Biochemist: An arginine on a helix of our target, a helix-turn-helix domain protein from Treponema, meets all three heavy-chain binding loops of this antibody Fv.

The target sequence is: MTNEEIHRYVIEKIRLARISKGLSQLEVCTRGNFSQSFYTHVESGRNQPSLMTIIRIAEVLETNPREFFPESEIKSKSEIKKEIAALLEAL

The starting antibody is: VH: QITLKESGPTLVKPTQTLTLTCTFSGFSVSNYRFEASWIRQPPGKALEWLASIYWHNDNVNNPSLKSRLTVTKDTSKNQVVLTMTNMDPVDTATYYCARVDVTYGFYGPLDIWGQGTLVTVSS VL: DIQMTQSPSSLSTSVGDRVTITCRASQDINDYLAWYQQKPGKAPKLLIYAADSLESGVASRFSGSGSGTDFTFTISSLQPEDVATYFCQQYNDLPFTFGQGTKLEIK

Predicted starting complex, target first:
């Protein structure tokens, strides 16, 4: 995924988490001590949130911040070796 | 040119499930900027937002209707599908699909609408 | 939910007149407001987004202004083809909500 795709993904997950908790943007701002325009611009993509902003949002939503991010595929050495062996056998 | 077209039944009996399909032309529902909404308009009344679906197949439903609504995306057919359970005469409306314009951010207006389909719920 | 209140509900005026329609939000929606035109039996057409930005292909006689809670839509010189119902819509938060509409007619 590109950085732009990851940014949109993270914001969509934050919005969905907020909605699933039944919280308005105003309620998130009140609980997290955010200005309303700052928080709305985070959700609209005008503001890129810092890591600390994402952590504060996660605390307000009582959600693990890990849940906002896409899963990373980190291939192990054994998985890489299997892939190479499969390509060699296909020759 | 991007166009949207709703299809599905125009007459549904009370308690039945409505399934409506929105077919996109000229724009892929797999695009990372893809977002679409279902909107309805009862005769002579204001528009009501029903649900939105995002490029990663996540969706959000209007809380007032959320247990009745399912929105899915079929990438092979380039379509969005709305399913609404337990239809009632008060659900009689014109149903629209519309694209959200996210060119300038993740919030945007509804810039392209389908023609709409009138769904009547009657015995 | 964010309530959107339009005024007036209907308006009858003459070709060439200036038309003004207002929309008030129940809470601050920044500039996340759109204006639509809807003719009978047709889908809404987007005219204005971000409160004051003209959609591509829309005539320059249409304009919008405002931020926060109070918004204004203007037609600088009414044309016969502008007979329609006009709606505001906020997209600041879910659920997205619409004004009840203003029916515009020509005398």
């Amino acid at each position: 995924m590109t950085n732009e795709e990851i940014h949109r993904y993270v914001i969509e997950k934050i919005r969905l988490a907020r909605i699933s908790k039944g919280l308005s943007q105003l309620e998130v701002c009140t609980r997290g001590n955010f200005s309303q325009s700052f928080y709305t611009h985070v959700e609209s993509g005008r503001n890129q949130p810092s890591l600390m902003t994402i952590i504060r949002i996660a605390e307000v939503l009582e959600t693990n911040p890990r849940e906002f991010f896409p899963e990373s595929e980190i291939k192990s050495k054994s998985e890489i070796k299997k892939e190479i062996a499969a390509l060699l056998e296909a020759l | 040119q991007i166009t949207l077209k709703e299809s599905g039944p125009t007459l549904v009996k009370p308690t039945q499930t409505l399934t409506l399909t929105c077919t996109f032309s000229g724009f892929s529902v797999s695009n990372y900027r893809f977002e679409a909404s279902w909107i309805r308009q009862p005769p002579g009344k204001a528009l009501e937002w029903l649900a939105s679906i995002y490029w990663h197949n996540d969706n959000v439903n209007n809380p007032s209707l959320k247990s009745r609504l399912t929105v899915t995306k079929d990438t092979s057919k380039n379509q969005v599908v709305l399913t609404m359970t337990n239809m009632d005469p008060v659900d009689t409306a014109t149903y629209y699909c519309a694209r959200v314009d996210v060119t300038y951010g993740f919030y945007g207006p509804l810039d392209i609408w389908g023609q709409g389909t009138l769904v009547t719920v009657s015995s | 939910d964010i309530q959107m209140t339009q005024s007036p509900s209907s308006l009858s005026t003459s070709v060439g007149d200036r038309v003004t329609i207002t929309c008030r939000a129940s809470q601050d929606i920044n500039d996340y407001l759109a204006w639509y035109q809807q003719k009978p039996g047709k889908a809404p057409k987007l005219l204005i987004y971000a409160a004051d930005s003209l959609e591509s292909g829309v005539a320059s006689r249409f304009s919008g202004s405002g931020s926060g809670t109070d918004f204004t839509f203007t037609i600088s010189s009414l044309q016969p083809e502008d007979v329609a119902t006009y709606f505001c819509q906020q997209y600041n938060d879910l659920p997205f909500t619409f004004g009840q509409g203003t029916k515009l007619e020509i005398k």

How should I picture the site?

Structural biologist: Every structure and binding outcome here is computed, and none is measured in a laboratory. That arginine is target Arg8. The heavy chain covers its helix, while the light chain mainly faces target residues from Arg18 to Arg46. Numbering runs sequentially along each chain, without an antibody scheme. Antibody residues are marked heavy or light; the rest are the target's. Each round starts from the template, the best design so far.

Biochemist: What does heavy p.Phe34Gln + p.Phe106Asn do?

Structural biologist: Heavy Phe34 grazes Arg8, while heavy Phe106 lies against His7, Arg8, Ile11, Ser44 and Gly45. Predicted affinity is about the same, so the template stays. Heavy Gln34 makes no lasting contact, and heavy Asn106 touches only Ser44. A backbone hydrogen bond with Ser44 passes from heavy position 106 to heavy Tyr107, which may partly compensate, although that tyrosine loses its bonds to Gln25 and Glu43.

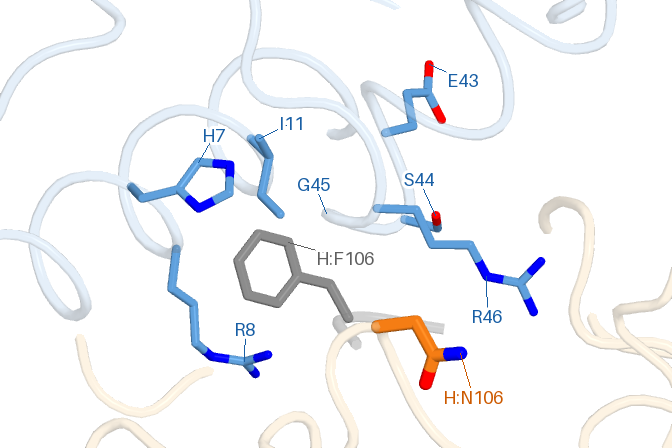
Heavy p.Phe106Asn near target His7, Arg8, Ile11 and Ser44, with the old side chain gray, the new one orange and target residues blue. The close-ups each come from a single predicted structure, whose polar contacts are dashed; only those that persist from model to model count as bonds in the text.

Biochemist: And light p.Asp93Trp?

Structural biologist: Light Asp93 forms a salt bridge with Arg18 and hydrogen-bonds to the backbone and side chain of Gln25. Predicted affinity is far lower. The variant cannot be placed reliably, so its contacts are unknown, but a bulky, uncharged ring seems a poor substitute for a carboxylate here.

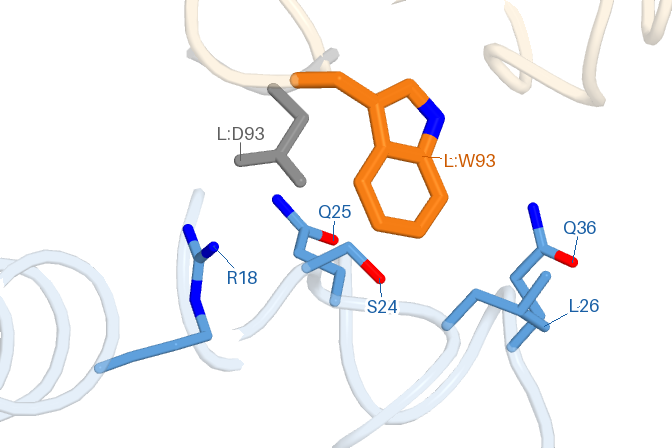
Light p.Asp93Trp, laid onto the earlier design's pose, near target Arg18 and Gln25.

Biochemist: What about heavy p.Tyr107Asp?

Structural biologist: Heavy Tyr107 rests against Arg15, Glu43 and Ser44, hydrogen-bonding to Gln25 and Glu43. The substitution lowers predicted affinity. The aspartate forms a salt bridge with Arg15 but gives up the other partners, and the new charge pair apparently does not repay that loss.

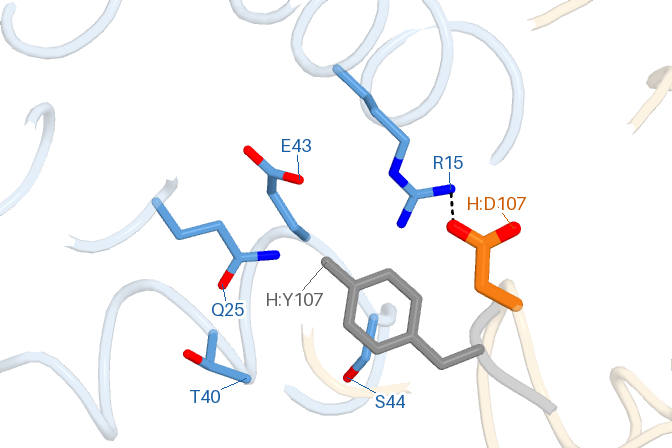
Heavy p.Tyr107Asp with target Arg15, Gln25, Glu43 and Ser44.

Biochemist: How does light p.Asp31Ser fare?

Structural biologist: Light Asp31 makes a salt bridge with Arg46. Predicted affinity is essentially unchanged, and the template keeps its aspartate. The serine finds no steady partner, which suggests that this bridge adds little, perhaps because water competes well for both charges.

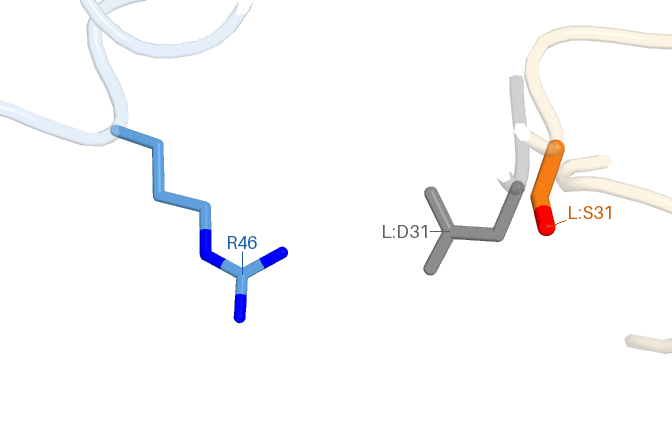
Light p.Asp31Ser beside target Arg46.

Biochemist: And next door, light p.Asn30Ile?

Structural biologist: Light Asn30 sits against Ser37 and His41. Predicted affinity is higher, and this becomes the template. The isoleucine keeps those contacts and adds Thr40, so its branched hydrocarbon probably fits this helix face better. Elsewhere, heavy Tyr54 settles against Arg15 and heavy Tyr107 gains a hydrogen bond to Arg18.

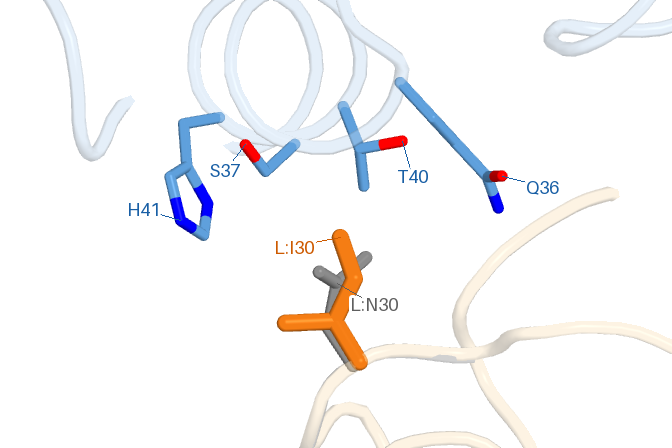
Light p.Asn30Ile with target Ser37, Thr40 and His41.

Biochemist: What comes of light p.Asp31Leu + p.Tyr32Thr?

Structural biologist: Light Asp31 pairs with Arg46, while light Tyr32 lies on Thr40, His41, Ser44 and Arg46, hydrogen-bonding to all but Thr40. This round gives much lower predicted affinity. Neither new residue holds a stable contact. Since losing the Arg46 bridge is tolerated with serine, I suspect the missing tyrosine, though the pair does not isolate it.

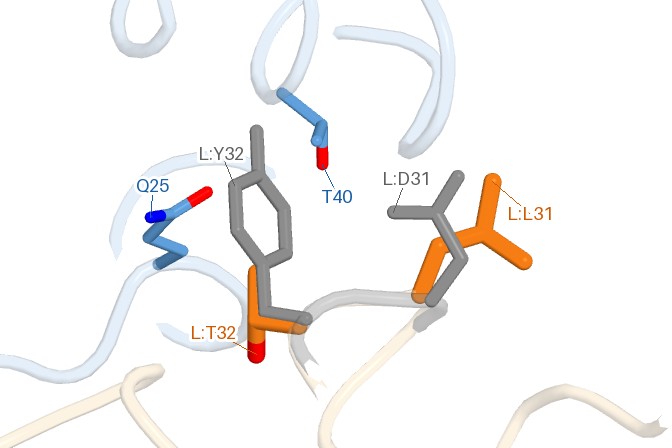
Light p.Asp31Leu + p.Tyr32Thr near target Gln25 and Thr40, with the old binder laid onto the new pose.

Biochemist: What about heavy p.Tyr32Val + p.Asn59Met?

Structural biologist: Heavy Tyr32 covers Glu4 and Glu5, with a hydrogen bond to Glu4 and a backbone bond to Arg8. Heavy Asn59 only brushes Leu16. Predicted affinity comes out lower. The valine touches just Glu5, the methionine stays peripheral, and Arg8 also loses its bond to the heavy Phe34 backbone and its salt bridge with heavy Glu35. The ring may help seat this loop around Arg8.

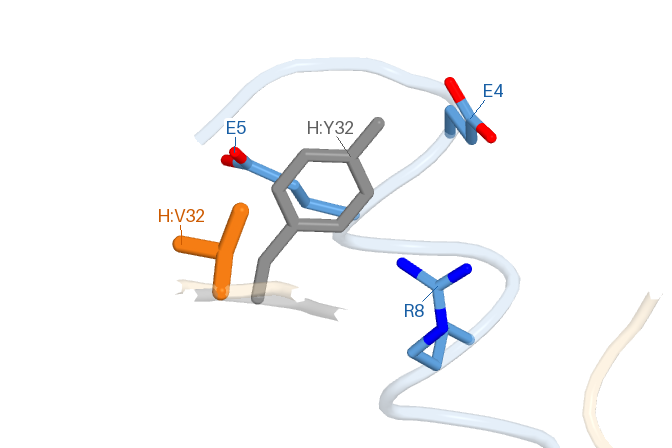
Heavy p.Tyr32Val with target Glu4, Glu5 and Arg8.

Biochemist: And heavy p.Tyr32Phe + p.Val102Met?

Structural biologist: Heavy Tyr32 starts with those same contacts, and heavy Val102 leans on Arg8. The pair has higher predicted affinity, so both enter the template. The phenylalanine still covers Glu4 and Glu5 and keeps the backbone bond to Arg8, so the hydroxyl's bond to Glu4 looks dispensable. The methionine hardly reaches Arg8 in this model. These contacts do not explain the gain, and neither substitution can claim it alone.

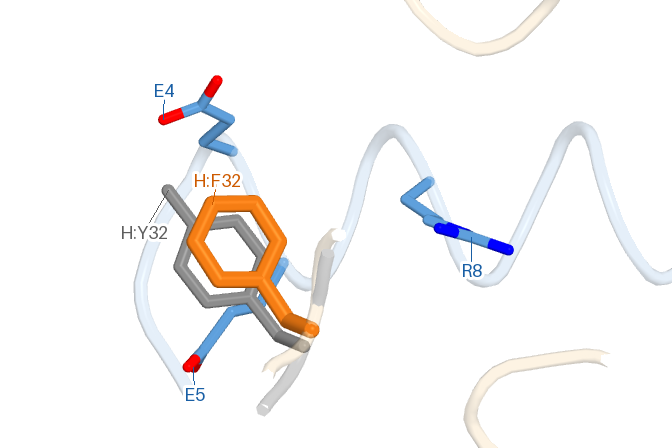
Heavy p.Tyr32Phe with target Glu4, Glu5 and Arg8.

Biochemist: What does heavy p.Asn59Lys do?

Structural biologist: Heavy Asn59 sits at the fringe, just reaching Leu16. Predicted affinity holds about level, and the template stays. The lysine is equally marginal, probably too far out to matter.

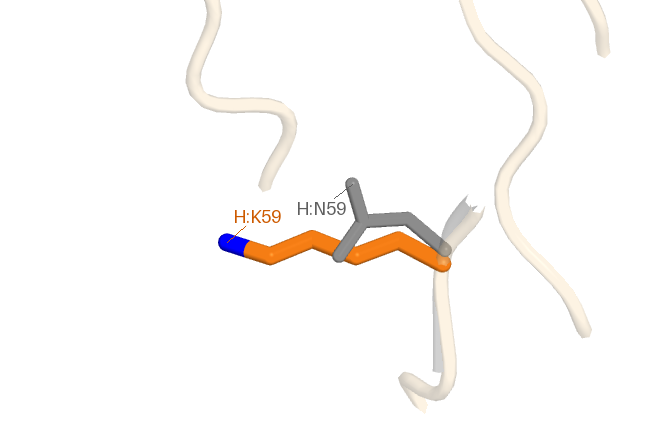
Heavy p.Asn59Lys, with no target residue near enough to draw.

Biochemist: How about heavy p.Phe32Asn + p.Asp58Phe?

Structural biologist: Heavy Phe32 lies over Glu4 and Glu5. Heavy Asp58 forms a salt bridge with Lys13 and touches Leu16, close to the like-charged Glu12. Predicted affinity is far lower. The asparagine hydrogen-bonds to Glu5 but leaves Glu4, and the new phenylalanine spreads over Tyr9, Glu12, Lys13 and Leu16. That broader packing may not offset losing the Lys13 bridge and the one between heavy Glu35 and Arg8.

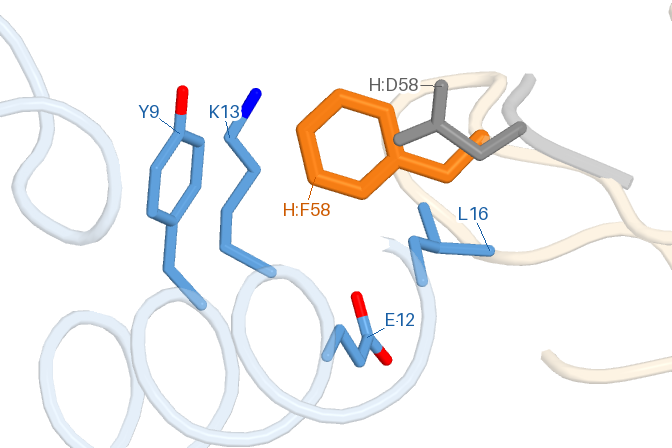
Heavy p.Asp58Phe with target Tyr9, Glu12, Lys13 and Leu16.

Biochemist: What happens with heavy p.Phe34Asp + p.His56Trp?

Structural biologist: In this template the backbone of heavy Phe34 hydrogen-bonds to Arg8, and heavy His56 rests on Tyr9. The result is a much lower predicted affinity. No dependable pose emerges, so contacts cannot tell us why, or which substitution is responsible.

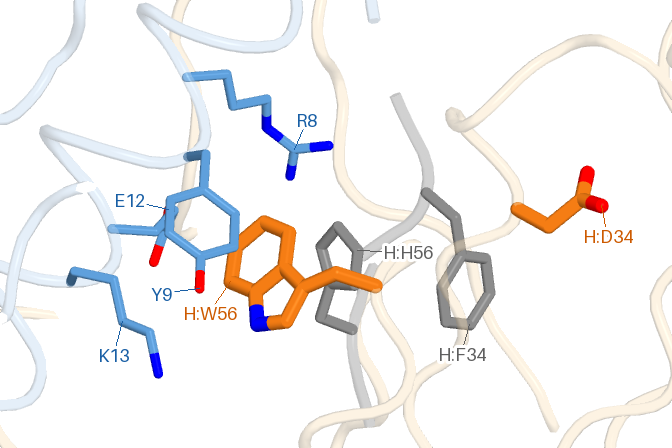
Heavy p.Phe34Asp + p.His56Trp near target Arg8, Tyr9, Glu12 and Lys13.

Biochemist: And heavy p.Asp58Ile on its own?

Structural biologist: Heavy Asp58 again pairs with Lys13, beside Glu12 and Leu16. Predicted affinity is lower. The isoleucine retains only Leu16, suggesting that the attraction to Lys13 outweighs any repulsion from Glu12.

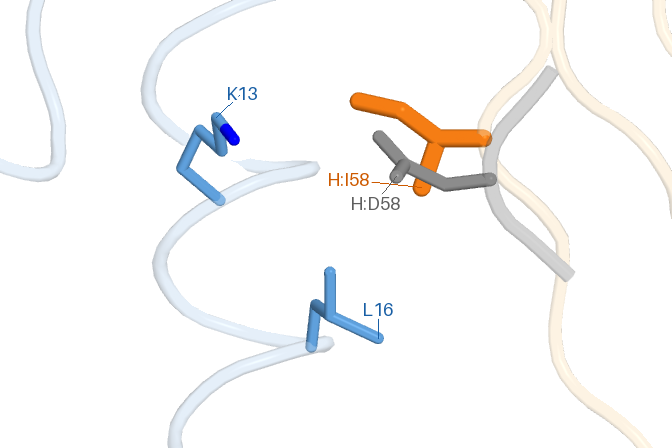
Heavy p.Asp58Ile with target Lys13 and Leu16.

Biochemist: What about heavy p.Tyr107His + light p.Leu94Ile?

Structural biologist: Heavy Tyr107 contacts Arg15, Gln25, Glu43 and Ser44, and light Leu94 touches Ile19. Predicted affinity is higher, and the template takes both. The histidine lies against Ser44 with a backbone-to-backbone hydrogen bond, while the isoleucine stays on Ile19. Heavy Phe106 now reaches Glu4, and light Ile30 reaches Gln36. A smaller ring without aspartate's negative charge may let the loops settle better, but either substitution could contribute.

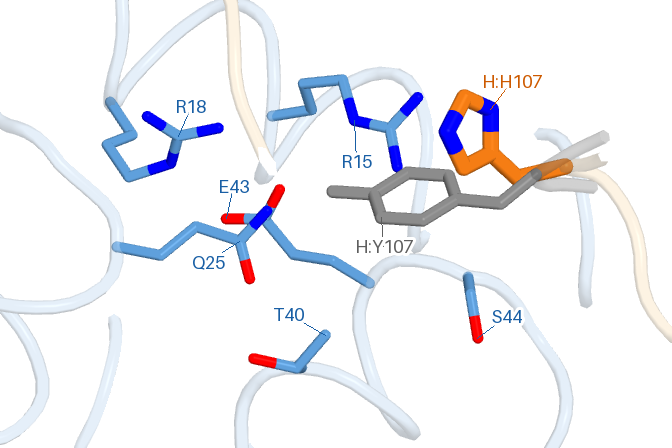
Heavy p.Tyr107His with target Arg15, Gln25, Glu43 and Ser44.

Biochemist: How does heavy p.Asn59Val + light p.Tyr32Ser turn out?

Structural biologist: Heavy Asn59 skims Leu16, while light Tyr32 engages Thr40, His41, Ser44 and Arg46. Together the substitutions lower predicted affinity. The valine remains at the fringe, and the serine scarcely reaches Thr40. As with threonine, the likely problem is a side chain too short to replace the ring and its hydrogen bonds.

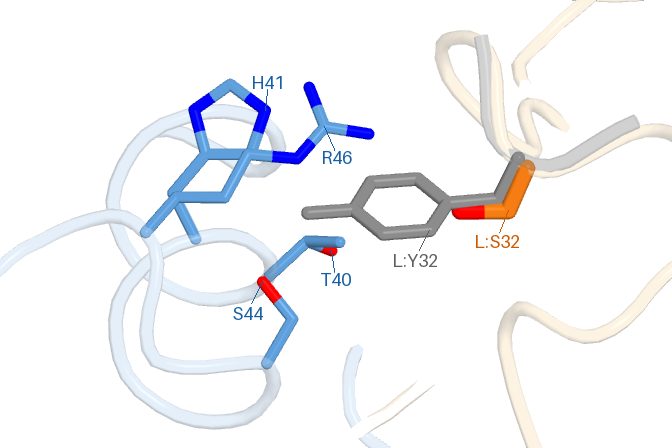
Light p.Tyr32Ser with target Thr40, His41, Ser44 and Arg46.

Biochemist: And heavy p.Trp55Gln + light p.Tyr91Trp?

Structural biologist: Heavy Trp55 lies across Met1, Glu5 and Arg8, whereas light Tyr91 only grazes Arg46. Predicted affinity ends up far lower. The glutamine makes only glancing contact with Arg8 and Glu12, and light Trp91 stays marginal. Losing the broad indole surface on the helix is a plausible cause, though added bulk in the light chain could also matter.

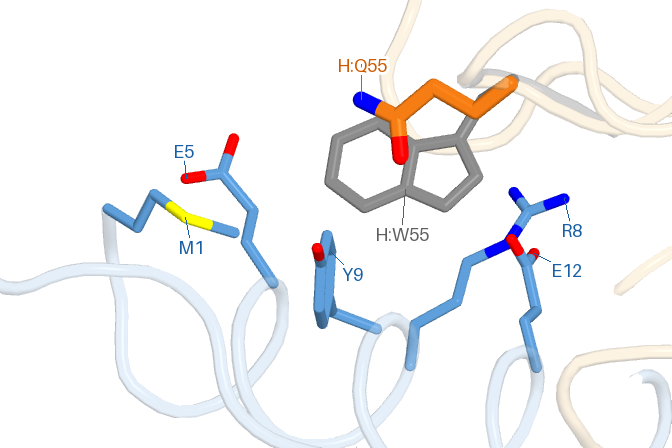
Heavy p.Trp55Gln with target Met1, Glu5, Arg8 and Glu12.

Biochemist: What does light p.Ile30Arg do?

Structural biologist: Light Ile30 fits against Gln36, Ser37 and Thr40. With arginine, predicted affinity is much lower. It hydrogen-bonds to Gln36 and Thr40, but the packing on Thr40 goes, as does the backbone bond from light Asp28 to Gln36. Accommodating a long, charged side chain probably costs more than its new bonds return.

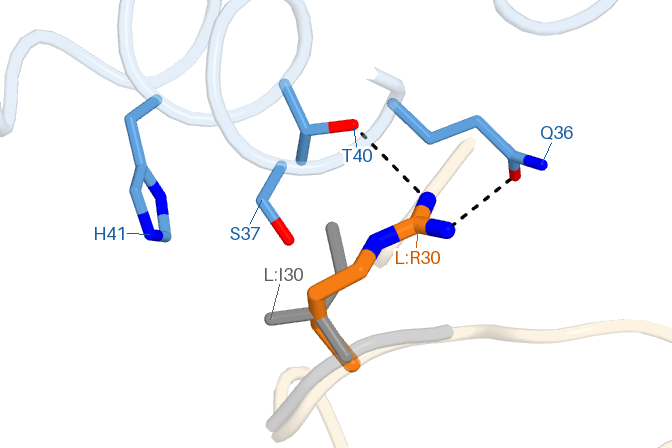
Light p.Ile30Arg with target Gln36, Ser37 and Thr40.

Biochemist: And heavy p.Gly105Glu + light p.Asp93Arg?

Structural biologist: Heavy Gly105 brushes Ser44, Gly45 and Arg46, and light Asp93 holds Arg18 and Gln25. Predicted affinity is far lower. The glutamate gains a salt bridge with Arg46, but light Arg93 merely skims Gln25, Leu26 and Gln36, and heavy His107 loses its backbone bond with Ser44. Reversing the charge facing Arg18 probably hurts, and replacing glycine may also strain the heavy loop.

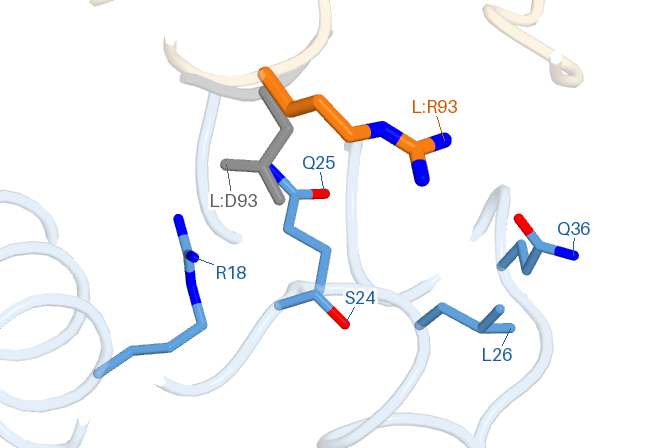
Light p.Asp93Arg with target Arg18, Gln25, Leu26 and Gln36.

Biochemist: Which design comes out best overall?

Structural biologist: The template carrying heavy p.Tyr32Phe + p.Val102Met + p.Tyr107His and light p.Asn30Ile + p.Leu94Ile. Its predicted affinity is far higher than the starting antibody's, and its interface is modelled with confidence.

Its sequence is: VH: QITLKESGPTLVKPTQTLTLTCTFSGFSVSNFRFEASWIRQPPGKALEWLASIYWHNDNVNNPSLKSRLTVTKDTSKNQVVLTMTNMDPVDTATYYCARVDMTYGFHGPLDIWGQGTLVTVSS VL: DIQMTQSPSSLSTSVGDRVTITCRASQDIIDYLAWYQQKPGKAPKLLIYAADSLESGVASRFSGSGSGTDFTFTISSLQPEDVATYFCQQYNDIPFTFGQGTKLEIK

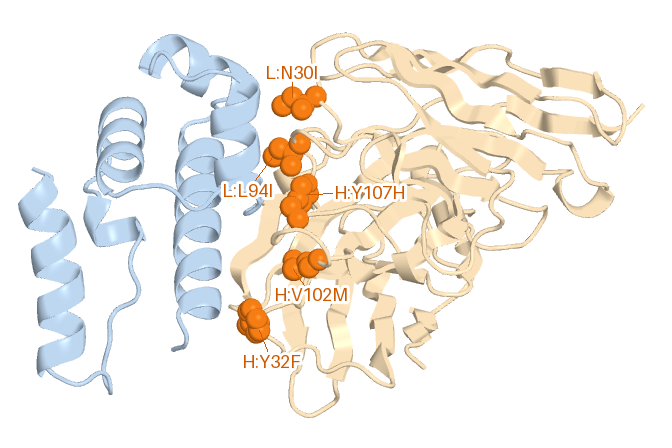
The whole final complex, with the target pale blue, the antibody pale orange and side chains that differ from the start as orange spheres.

Biochemist: So what does this target want from a binder?

Structural biologist: Along the Arg8 helix, the predictions favor aromatic surfaces at heavy 32 and 55, with heavy Glu35 pairing with Arg8 and heavy Asp58 with Lys13. Across the site, they favor light Asp93 for Arg18 and Gln25, light Tyr32 for the patch from Thr40 to Arg46, and a compact hydrophobic residue at light 30, the only gain traced to a single substitution. Heavy Phe32 with heavy Met102, and heavy His107 with light Ile94, are favored as pairs. The evidence for the aromatic positions also comes from paired substitutions.

Heavy 59 and light 31 each tolerate a polar replacement, and even well-packed heavy Phe106 appears replaceable. The predictions argue against shrinking the rings at heavy 32, heavy 55 or light 32 to nonaromatic side chains, removing the acids facing Lys13 and Arg18, and putting arginine at light 30 or aspartate at heavy 107. A new salt bridge or hydrogen bond has to be weighed against the contacts it displaces.